# A nanobody on the helices of a TipAS domain

The starting design is a 118-residue nanobody that sits across a helical, largely acidic surface of the TipAS antibiotic-recognition domain-containing protein from Streptococcus hyointestinalis. All structures and binding effects here come from computation, not measurement.

Target: MLSYTKEEVLAFQKEAKEKWGDTEAYQDFAKRTQEELPSAVDDLRLLFASFGRMQDLPADTEEVQAQVKALKDYISEHFYECTDDILKGLGELYVTDQRFTDFIDQSGGRGTANYVNKAIAIYVK

Starting nanobody: EVQLVESGGGLVQAGGSLRLSCAASGSDLGRSNNRWYRQAPGKQRELVASILSRGVPLYVDSVKGRFTISRDNAENTLYLQMNSLKPEDTAVYYCWDGPPRRGGPEYWGQGTQVTVSS

Structure prediction before any mutation:
Amino acid sequence: MLSYTKEEVLAFQKEAKEKWGDTEAYQDFAKRTQEELPSAVDDLRLLFASFGRMQDLPADTEEVQAQVKALKDYISEHFYECTDDILKGLGELYVTDQRFTDFIDQSGGRGTANYVNKAIAIYVK
Amino acid sequence: EVQLVESGGGLVQAGGSLRLSCAASGSDLGRSNNRWYRQAPGKQRELVASILSRGVPLYVDSVKGRFTISRDNAENTLYLQMNSLKPEDTAVYYCWDGPPRRGGPEYWGQGTQVTVSS
């Protein structure tokens, strides 16, 4: 049912390399993903589920924006330093790469990936 | 040496409450993410709740609103407050201390039995 995490990681690495190739962020991502991927999937699933439960709220509410910060901080702690520019790119990736859309929507329900991208766009302005 | 010791399990009637504790030694819990898992007879171990290093609690849908995960950094102890317990919550509950940011091992407790009777 869930898409394979290896395929999601490969797609993310490919996208990150294309956008941020040779950057510290990409190097940190590649290293951390190889070592931490199985553990991080469970926390990411729960993070996206929390967004799914909040879809009836306007995306600019304090609770939703605090959860965007939690997502950003989680990525910085476990994957790579997640600047606002990188976070914006991730939000766009969540709605343009079907594998990430599927993972996120399976975690939080239909429309969650689009909602997360909308919430990120507000956070990063 | 890292040790995680769960306590607070027991027998409780449906609708009741229990508070699980996980006392850690040899590792500071707040440096990583911490979780509670459970394993019911004949089932695979499943995630129940996670608390992130920065204190953000996360829950699976089946326990959201009934269970509260928390961490006391001064006591180096992870908690799970379980309210409105159901027979379906019957399981051995395990504490988990996740790898730090730069990698490393994860640690598991020995488990504490929670039994919810009707």

Numbering is sequential along each chain, not by an antibody scheme. The binder's N33 and R35, in CDR1, and S50, in CDR2, gather around target D43. Its L47, L52 and L58 cover a hydrophobic patch at target L46, L47 and Y74. Farther out, binder R54 pairs with target D73 and E77, and binder D61 with target R53.

Each variant makes three swaps in the parent, the best design so far. Swapped positions always belong to the binder.

## CDR2 and its neighbours

The first variant swaps S to H at position 50, L to Y at 58 and G to N at 103. In the parent, S50 hydrogen-bonds to target D43, L58 rests on target L46 and L47, and G103 grazes target E35 and E36. This form is predicted to perform far worse than the parent. No reliable pose emerges, though larger rings at 50 and 58 could crowd the interface.

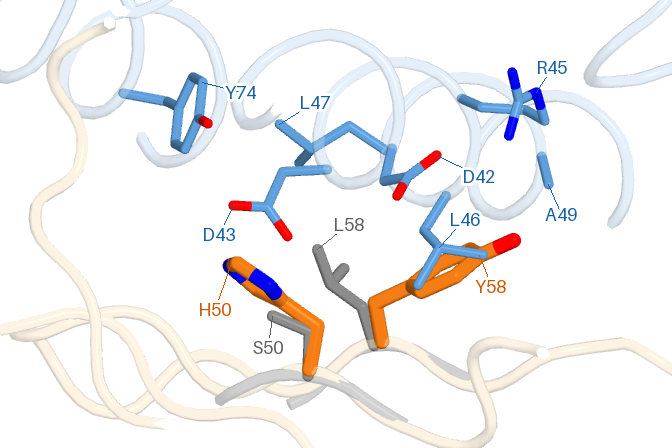
L58Y and S50H on the parent's pose near target D43, L46 and L47, with old side chains gray, new ones orange and target residues blue. Dashes in these pictures mark polar contacts in a single prediction; the text counts only contacts that most of the models share.

Next come D to N at position 28, R to S at 54 and R to Y at 101. Binder D28 has no stable contact, R54 forms salt bridges with target D73 and E77, and R101 leans on that same E77. The computed effect on binding is a large reduction. The model cannot place this variant confidently; losing the salt bridges is a plausible cause.

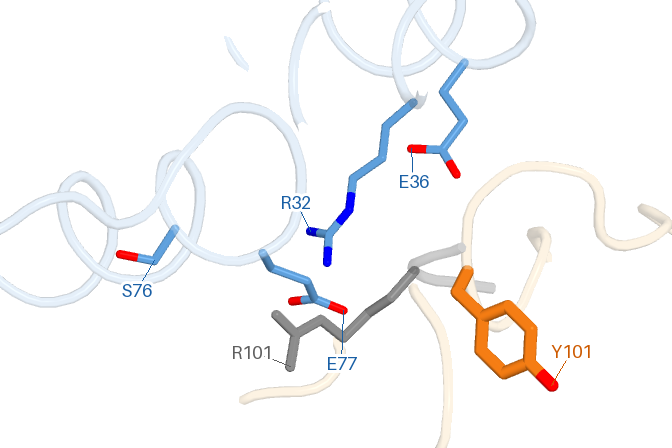
R101Y with target R32, E36, S76 and E77.

Another variant takes S to Y at position 50, V to L at 56 and R to T at 101. The old residues touch target D43, A70 and E77, respectively. These swaps are predicted to leave a much poorer binder. Its placement is uncertain, but tyrosine may not fit where serine meets the aspartate.

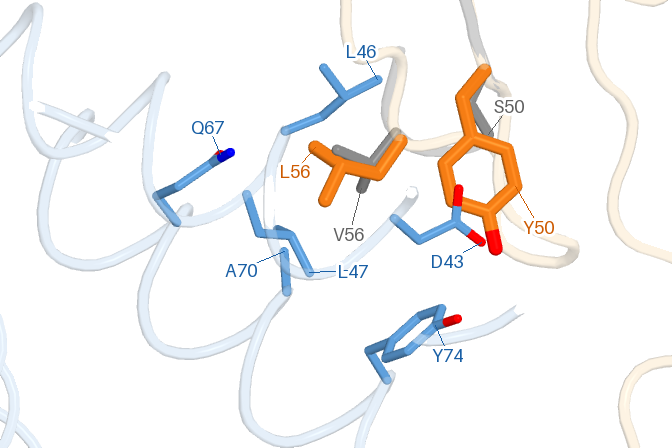
S50Y and V56L on the parent's pose, near target D43, A70 and Y74.

Swapping S to L at position 50, R to E at 54 and L to F at 58 changes the partners of target D43, the D73/E77 pair and the L46/L47 pair. The model judges binding far worse than the parent's and finds no convincing pose. Leucine cannot replace serine's hydrogen bond, and glutamate would probably be repelled by the acidic pair.

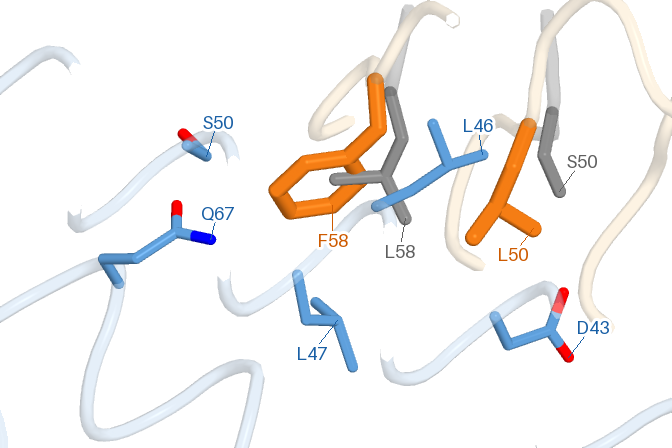
L58F and S50L with target D43, L46 and L47.

Now take V to N at position 56, Y to A at 59 and R to W at 101. V56 sits against target A70, Y59 brushes target L46 and R53, and R101 meets target E77. We'd expect much weaker binding than the parent's. Without a dependable pose, one can only suspect that polar asparagine is a poor partner for alanine's methyl group.

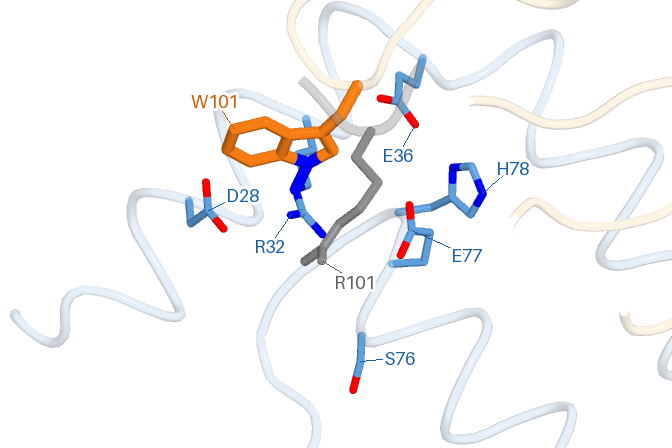
R101W with target R32, E36, E77 and H78.

## The arginines and CDR3

This variant swaps R to A at position 35, R to Q at 54 and P to Y at 99. R35 hydrogen-bonds to target S39 and bridges target D42 and D43. R54 bridges target D73 and E77, while P99 skims target S39. Predicted binding goes down sharply, and no clear pose remains. Removing positive charge from both acidic patches is the likely cost.

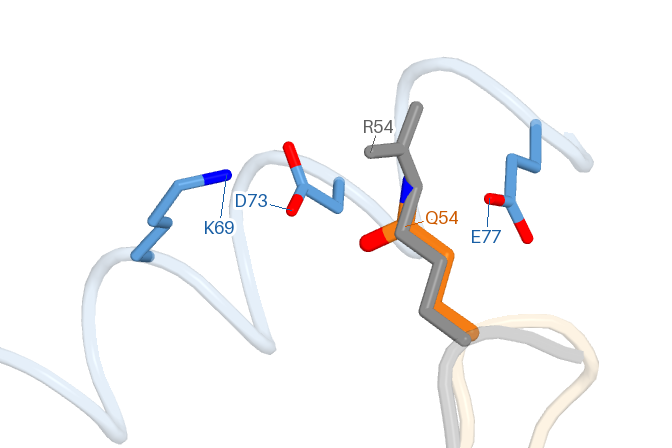
R54Q on the parent's pose, near target K69, D73 and E77.

Next are R to H at position 54, V to T at 56 and R to E at 101. Both arginines touch target E77, R54 also reaches target D73, and V56 lies on target A70. In the model, this form performs far worse than the parent. Its pose is unresolved, but trading two positive charges for a negative one probably suits this acidic surface badly.

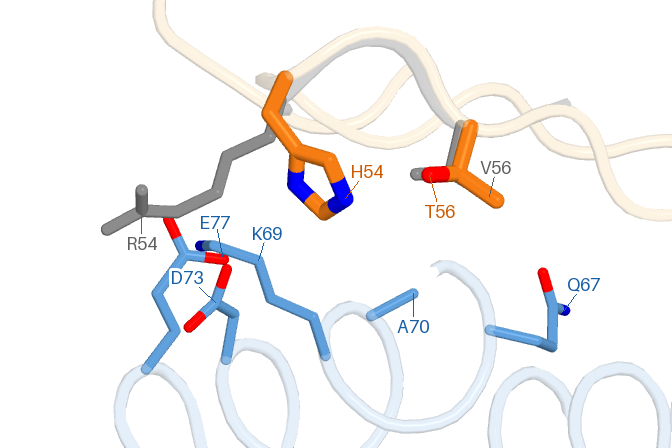
R54H and V56T with target A70, D73 and E77.

Another combination is R to S at position 54, P to G at 100 and R to F at 101. It replaces the same arginines beside target D73 and E77, plus a proline with no lasting contact. The predicted effect is a reduction in binding. F101 still rests on target E77 and G100 grazes target E36, but S54 has no steady partner, which points to the missing salt bridges.

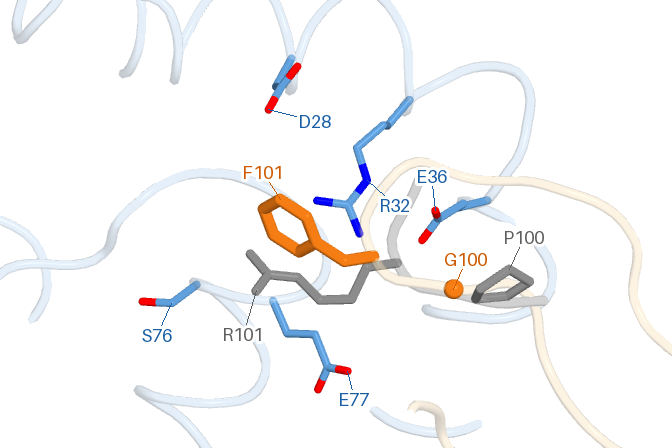
R101F and P100G with target R32, E36 and E77.

Then come N to S at position 33, R to Y at 101 and R to L at 102. N33 hydrogen-bonds to target D43 and H78, R101 lies against target E77, and R102 lightly touches target R32, E35 and E36. The swaps are predicted to make a better binder, and all three carry forward into the new parent.

S33 keeps the bond to target D43, Y101 has no stable contact, and L102 settles against target R32 and E36. The binder's framework Y37 also gains a hydrogen bond to target D42. Leucine may help by adding packing and removing a positive charge near target R32, though no swap is tested alone.

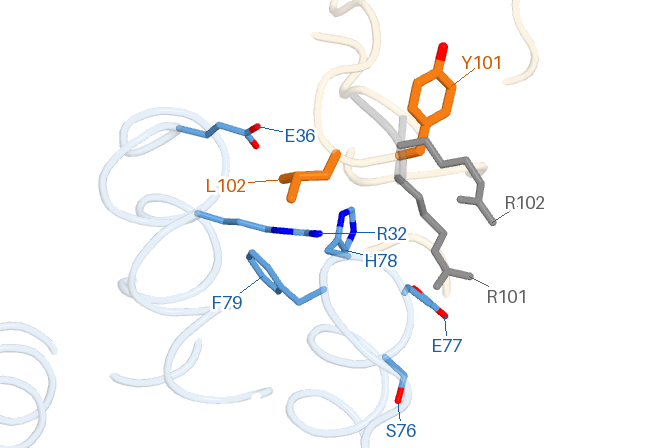
R102L and R101Y with target R32, E36 and E77.

On this parent, a variant swaps S to W at position 50, Y to K at 59 and P to Q at 99. S50 bonds to target D43, Y59 brushes target L46 and R53, and P99 skims target S39 and H78. Computed binding is judged far worse, with no trustworthy pose. Tryptophan may be too bulky, and lysine could repel target R53.

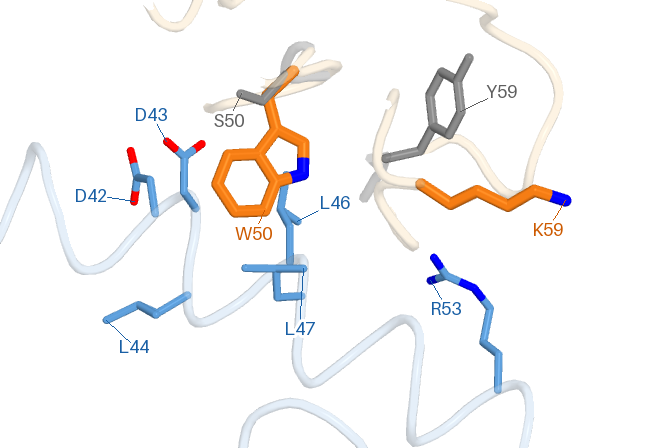
S50W and Y59K on the parent's pose, near target D43, L46 and R53.

Consider V to I at position 56, P to R at 99 and L to Y at 102. V56 contacts target A70, P99 just reaches target S39 and H78, and L102 lies on target R32 and E36. We'd expect much weaker binding than the parent's.

I56 still meets target A70, while R99 finds no steady partner. Y102 lies against target K31 and R32 and hydrogen-bonds to the backbone of target D28. Meanwhile, binder R54 loses its salt bridge to target E77, suggesting that the new contacts come with a costly shift in pose.

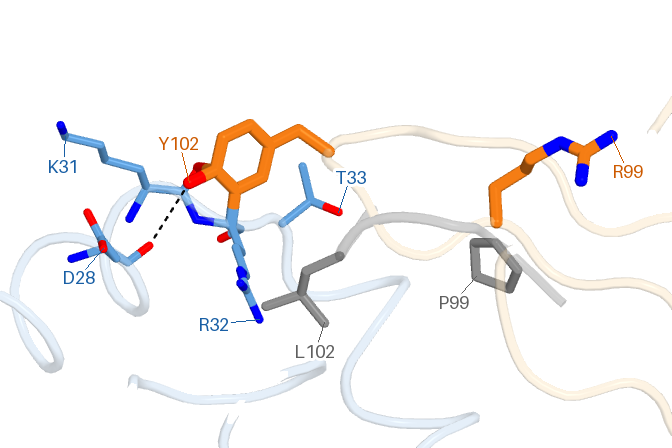
L102Y and P99R near target D28, K31 and R32, with the parent laid onto the variant's pose.

## The acidic centre and the rim

The next swaps are R to L at position 35, L to H at 58 and L to I at 102. R35 holds target S39, D42 and D43, L58 covers target L46 and L47, and L102 meets target R32 and E36. Modelled binding drops steeply, leaving no reliable pose. Lost salt bridges and a polar ring on the leucine patch could both contribute.

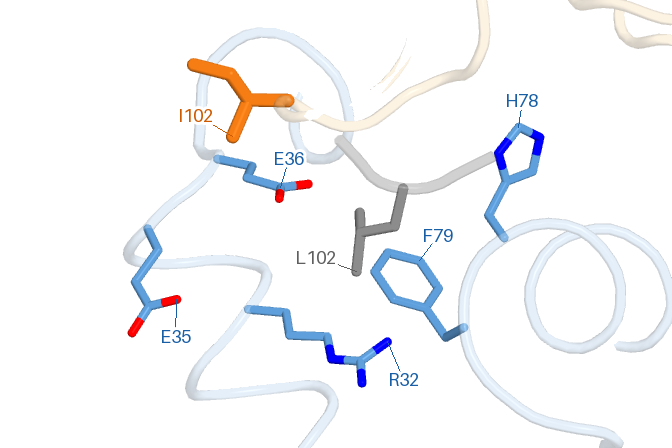
L102I on the parent's pose, near target R32, E35 and E36.

Another variant takes S to G at position 50, S to T at 53 and P to L at 99. The serines hydrogen-bond to target D43 and E77, respectively, and P99 grazes target S39 and H78. This form is predicted to perform far worse than the parent and cannot be placed with confidence. Glycine adds no bulk, so serine's hydroxyl may itself matter at 50; proline may also help shape CDR3.

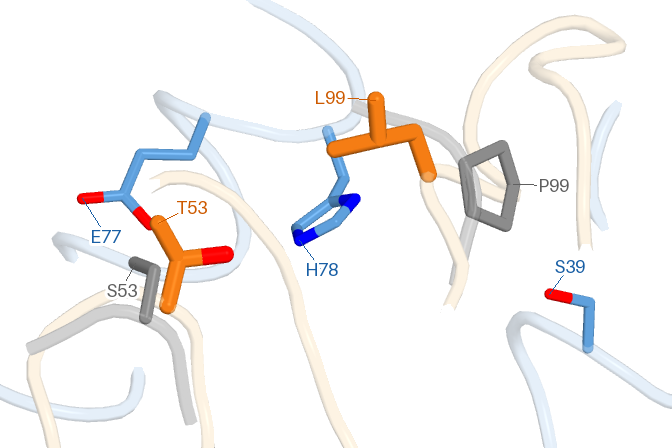
P99L and S53T on the parent's pose, near target S39, E77 and H78.

Now swap Y to W at position 59, L to I at 102 and G to R at 103. Y59 only brushes target L46 and R53, L102 rests on target R32 and E36, and G103 has no consistent contact in this parent. The computed effect is an improvement, and this variant becomes the parent.

W59 lies against target R53, and R103 forms a salt bridge with target E36, while I102 has no steady partner. Binder K64 also no longer holds its positive charge close to target R53. A broad ring against arginine and a new charge pair plausibly explain the gain, though their shares are unknown.

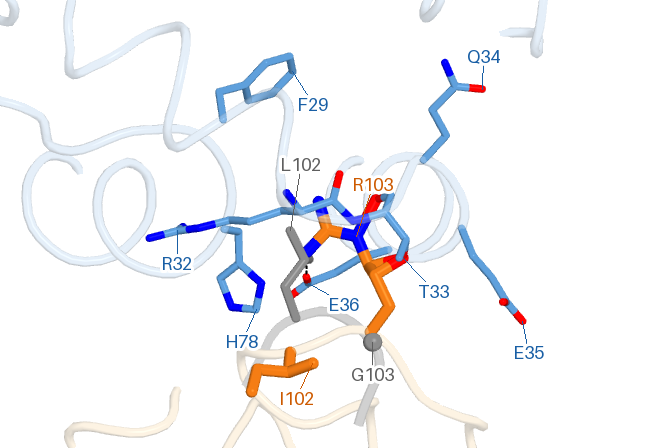
L102I and G103R with target R32, E35 and E36.

From there come S to D at position 50, L to S at 52 and R to K at 103. S50 bonds to target D43, L52 nestles against target D43, L47 and Y74, and R103 pairs with target E36. The prediction is a much poorer binder with no settled pose. Aspartate would probably repel target D43, and serine would give up leucine's hydrophobic packing.

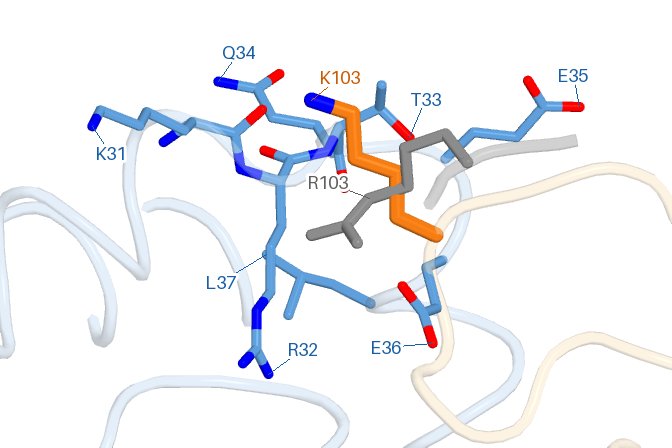
R103K on the parent's pose, near target R32, E35 and E36.

Another set is S to M at position 32, S to A at 33 and L to Y at 52. S32 grazes target H78, S33 hydrogen-bonds to target D43, and L52 sits among target D43, L47 and Y74. The model judges binding far worse than the parent's. The new contacts are uncertain, but alanine lacks the bonding hydroxyl and tyrosine may overfill leucine's space.

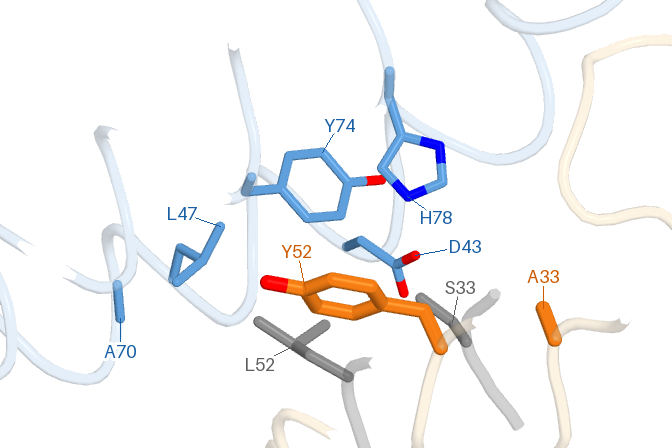
L52Y and S33A with target D43, L47, Y74 and H78.

Take R to L at position 35, W to S at 96 and R to K at 103. R35 engages target S39, D42 and D43, W96 leans on target S39, and R103 bridges to target E36. We'd expect far weaker binding than the parent's. No dependable pose emerges; since lysine keeps its charge, stripping the contacts around target S39 seems the likelier cause.

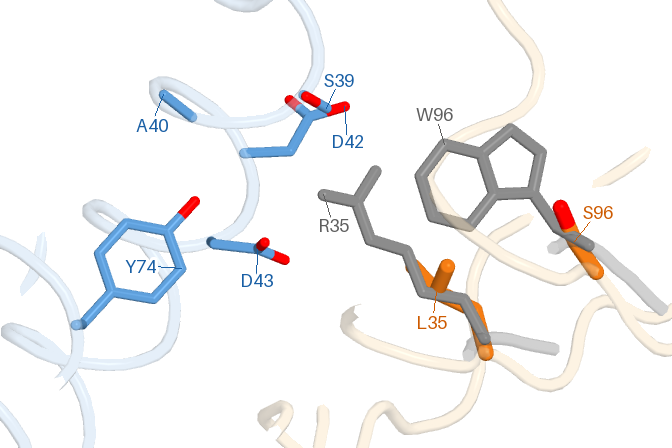
R35L and W96S with target S39, D42 and D43.

## The whole interface

The best design combines N to S at position 33, Y to W at 59, R to Y at 101, R to I at 102 (by way of L) and G to R at 103. It is predicted to bind far better than the starting design, with a confidently modelled interface.

Final nanobody: EVQLVESGGGLVQAGGSLRLSCAASGSDLGRSSNRWYRQAPGKQRELVASILSRGVPLWVDSVKGRFTISRDNAENTLYLQMNSLKPEDTAVYYCWDGPPYIRGPEYWGQGTQVTVSS

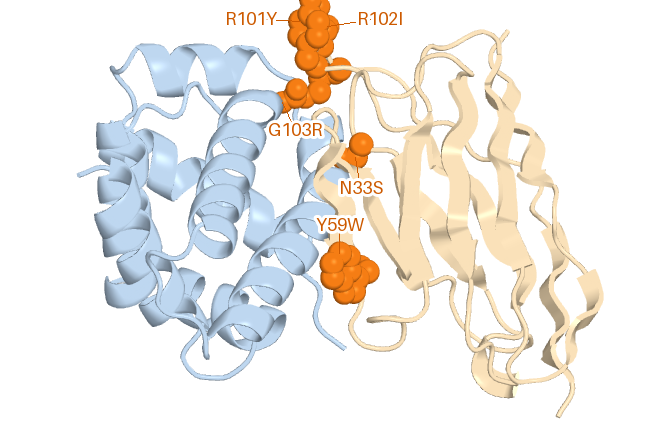
The final complex, with the target pale blue, the binder pale orange and side chains that differ from the start as orange spheres.

The predictions favor arginines facing the target's acids: binder R35 at D42 and D43, R54 at D73 and E77, and R103 at E36. They favor small hydrogen-bonding side chains at binder positions 33 and 50, beside target D43, and leucines at 52 and 58 on the hydrophobic patch. Around that core, the best design sets Y37 at target D42, S53 at target E77, V56 at target A70, W96 at target S39, and W59 and D61 at target R53. Binder positions 101 and 102 appear not to need a steady contact.

The swaps to avoid, by these predictions, are those that remove the charge of binder R35 or R54, replace its S50, or put polar or aromatic residues at 52 and 58. Every variant that changes binder V56 or P99 also fares worse. Because the swaps always come in groups, these are inferred preferences, but they point the same way: keep the charged, closely fitted centre and add complementary contacts at the rim.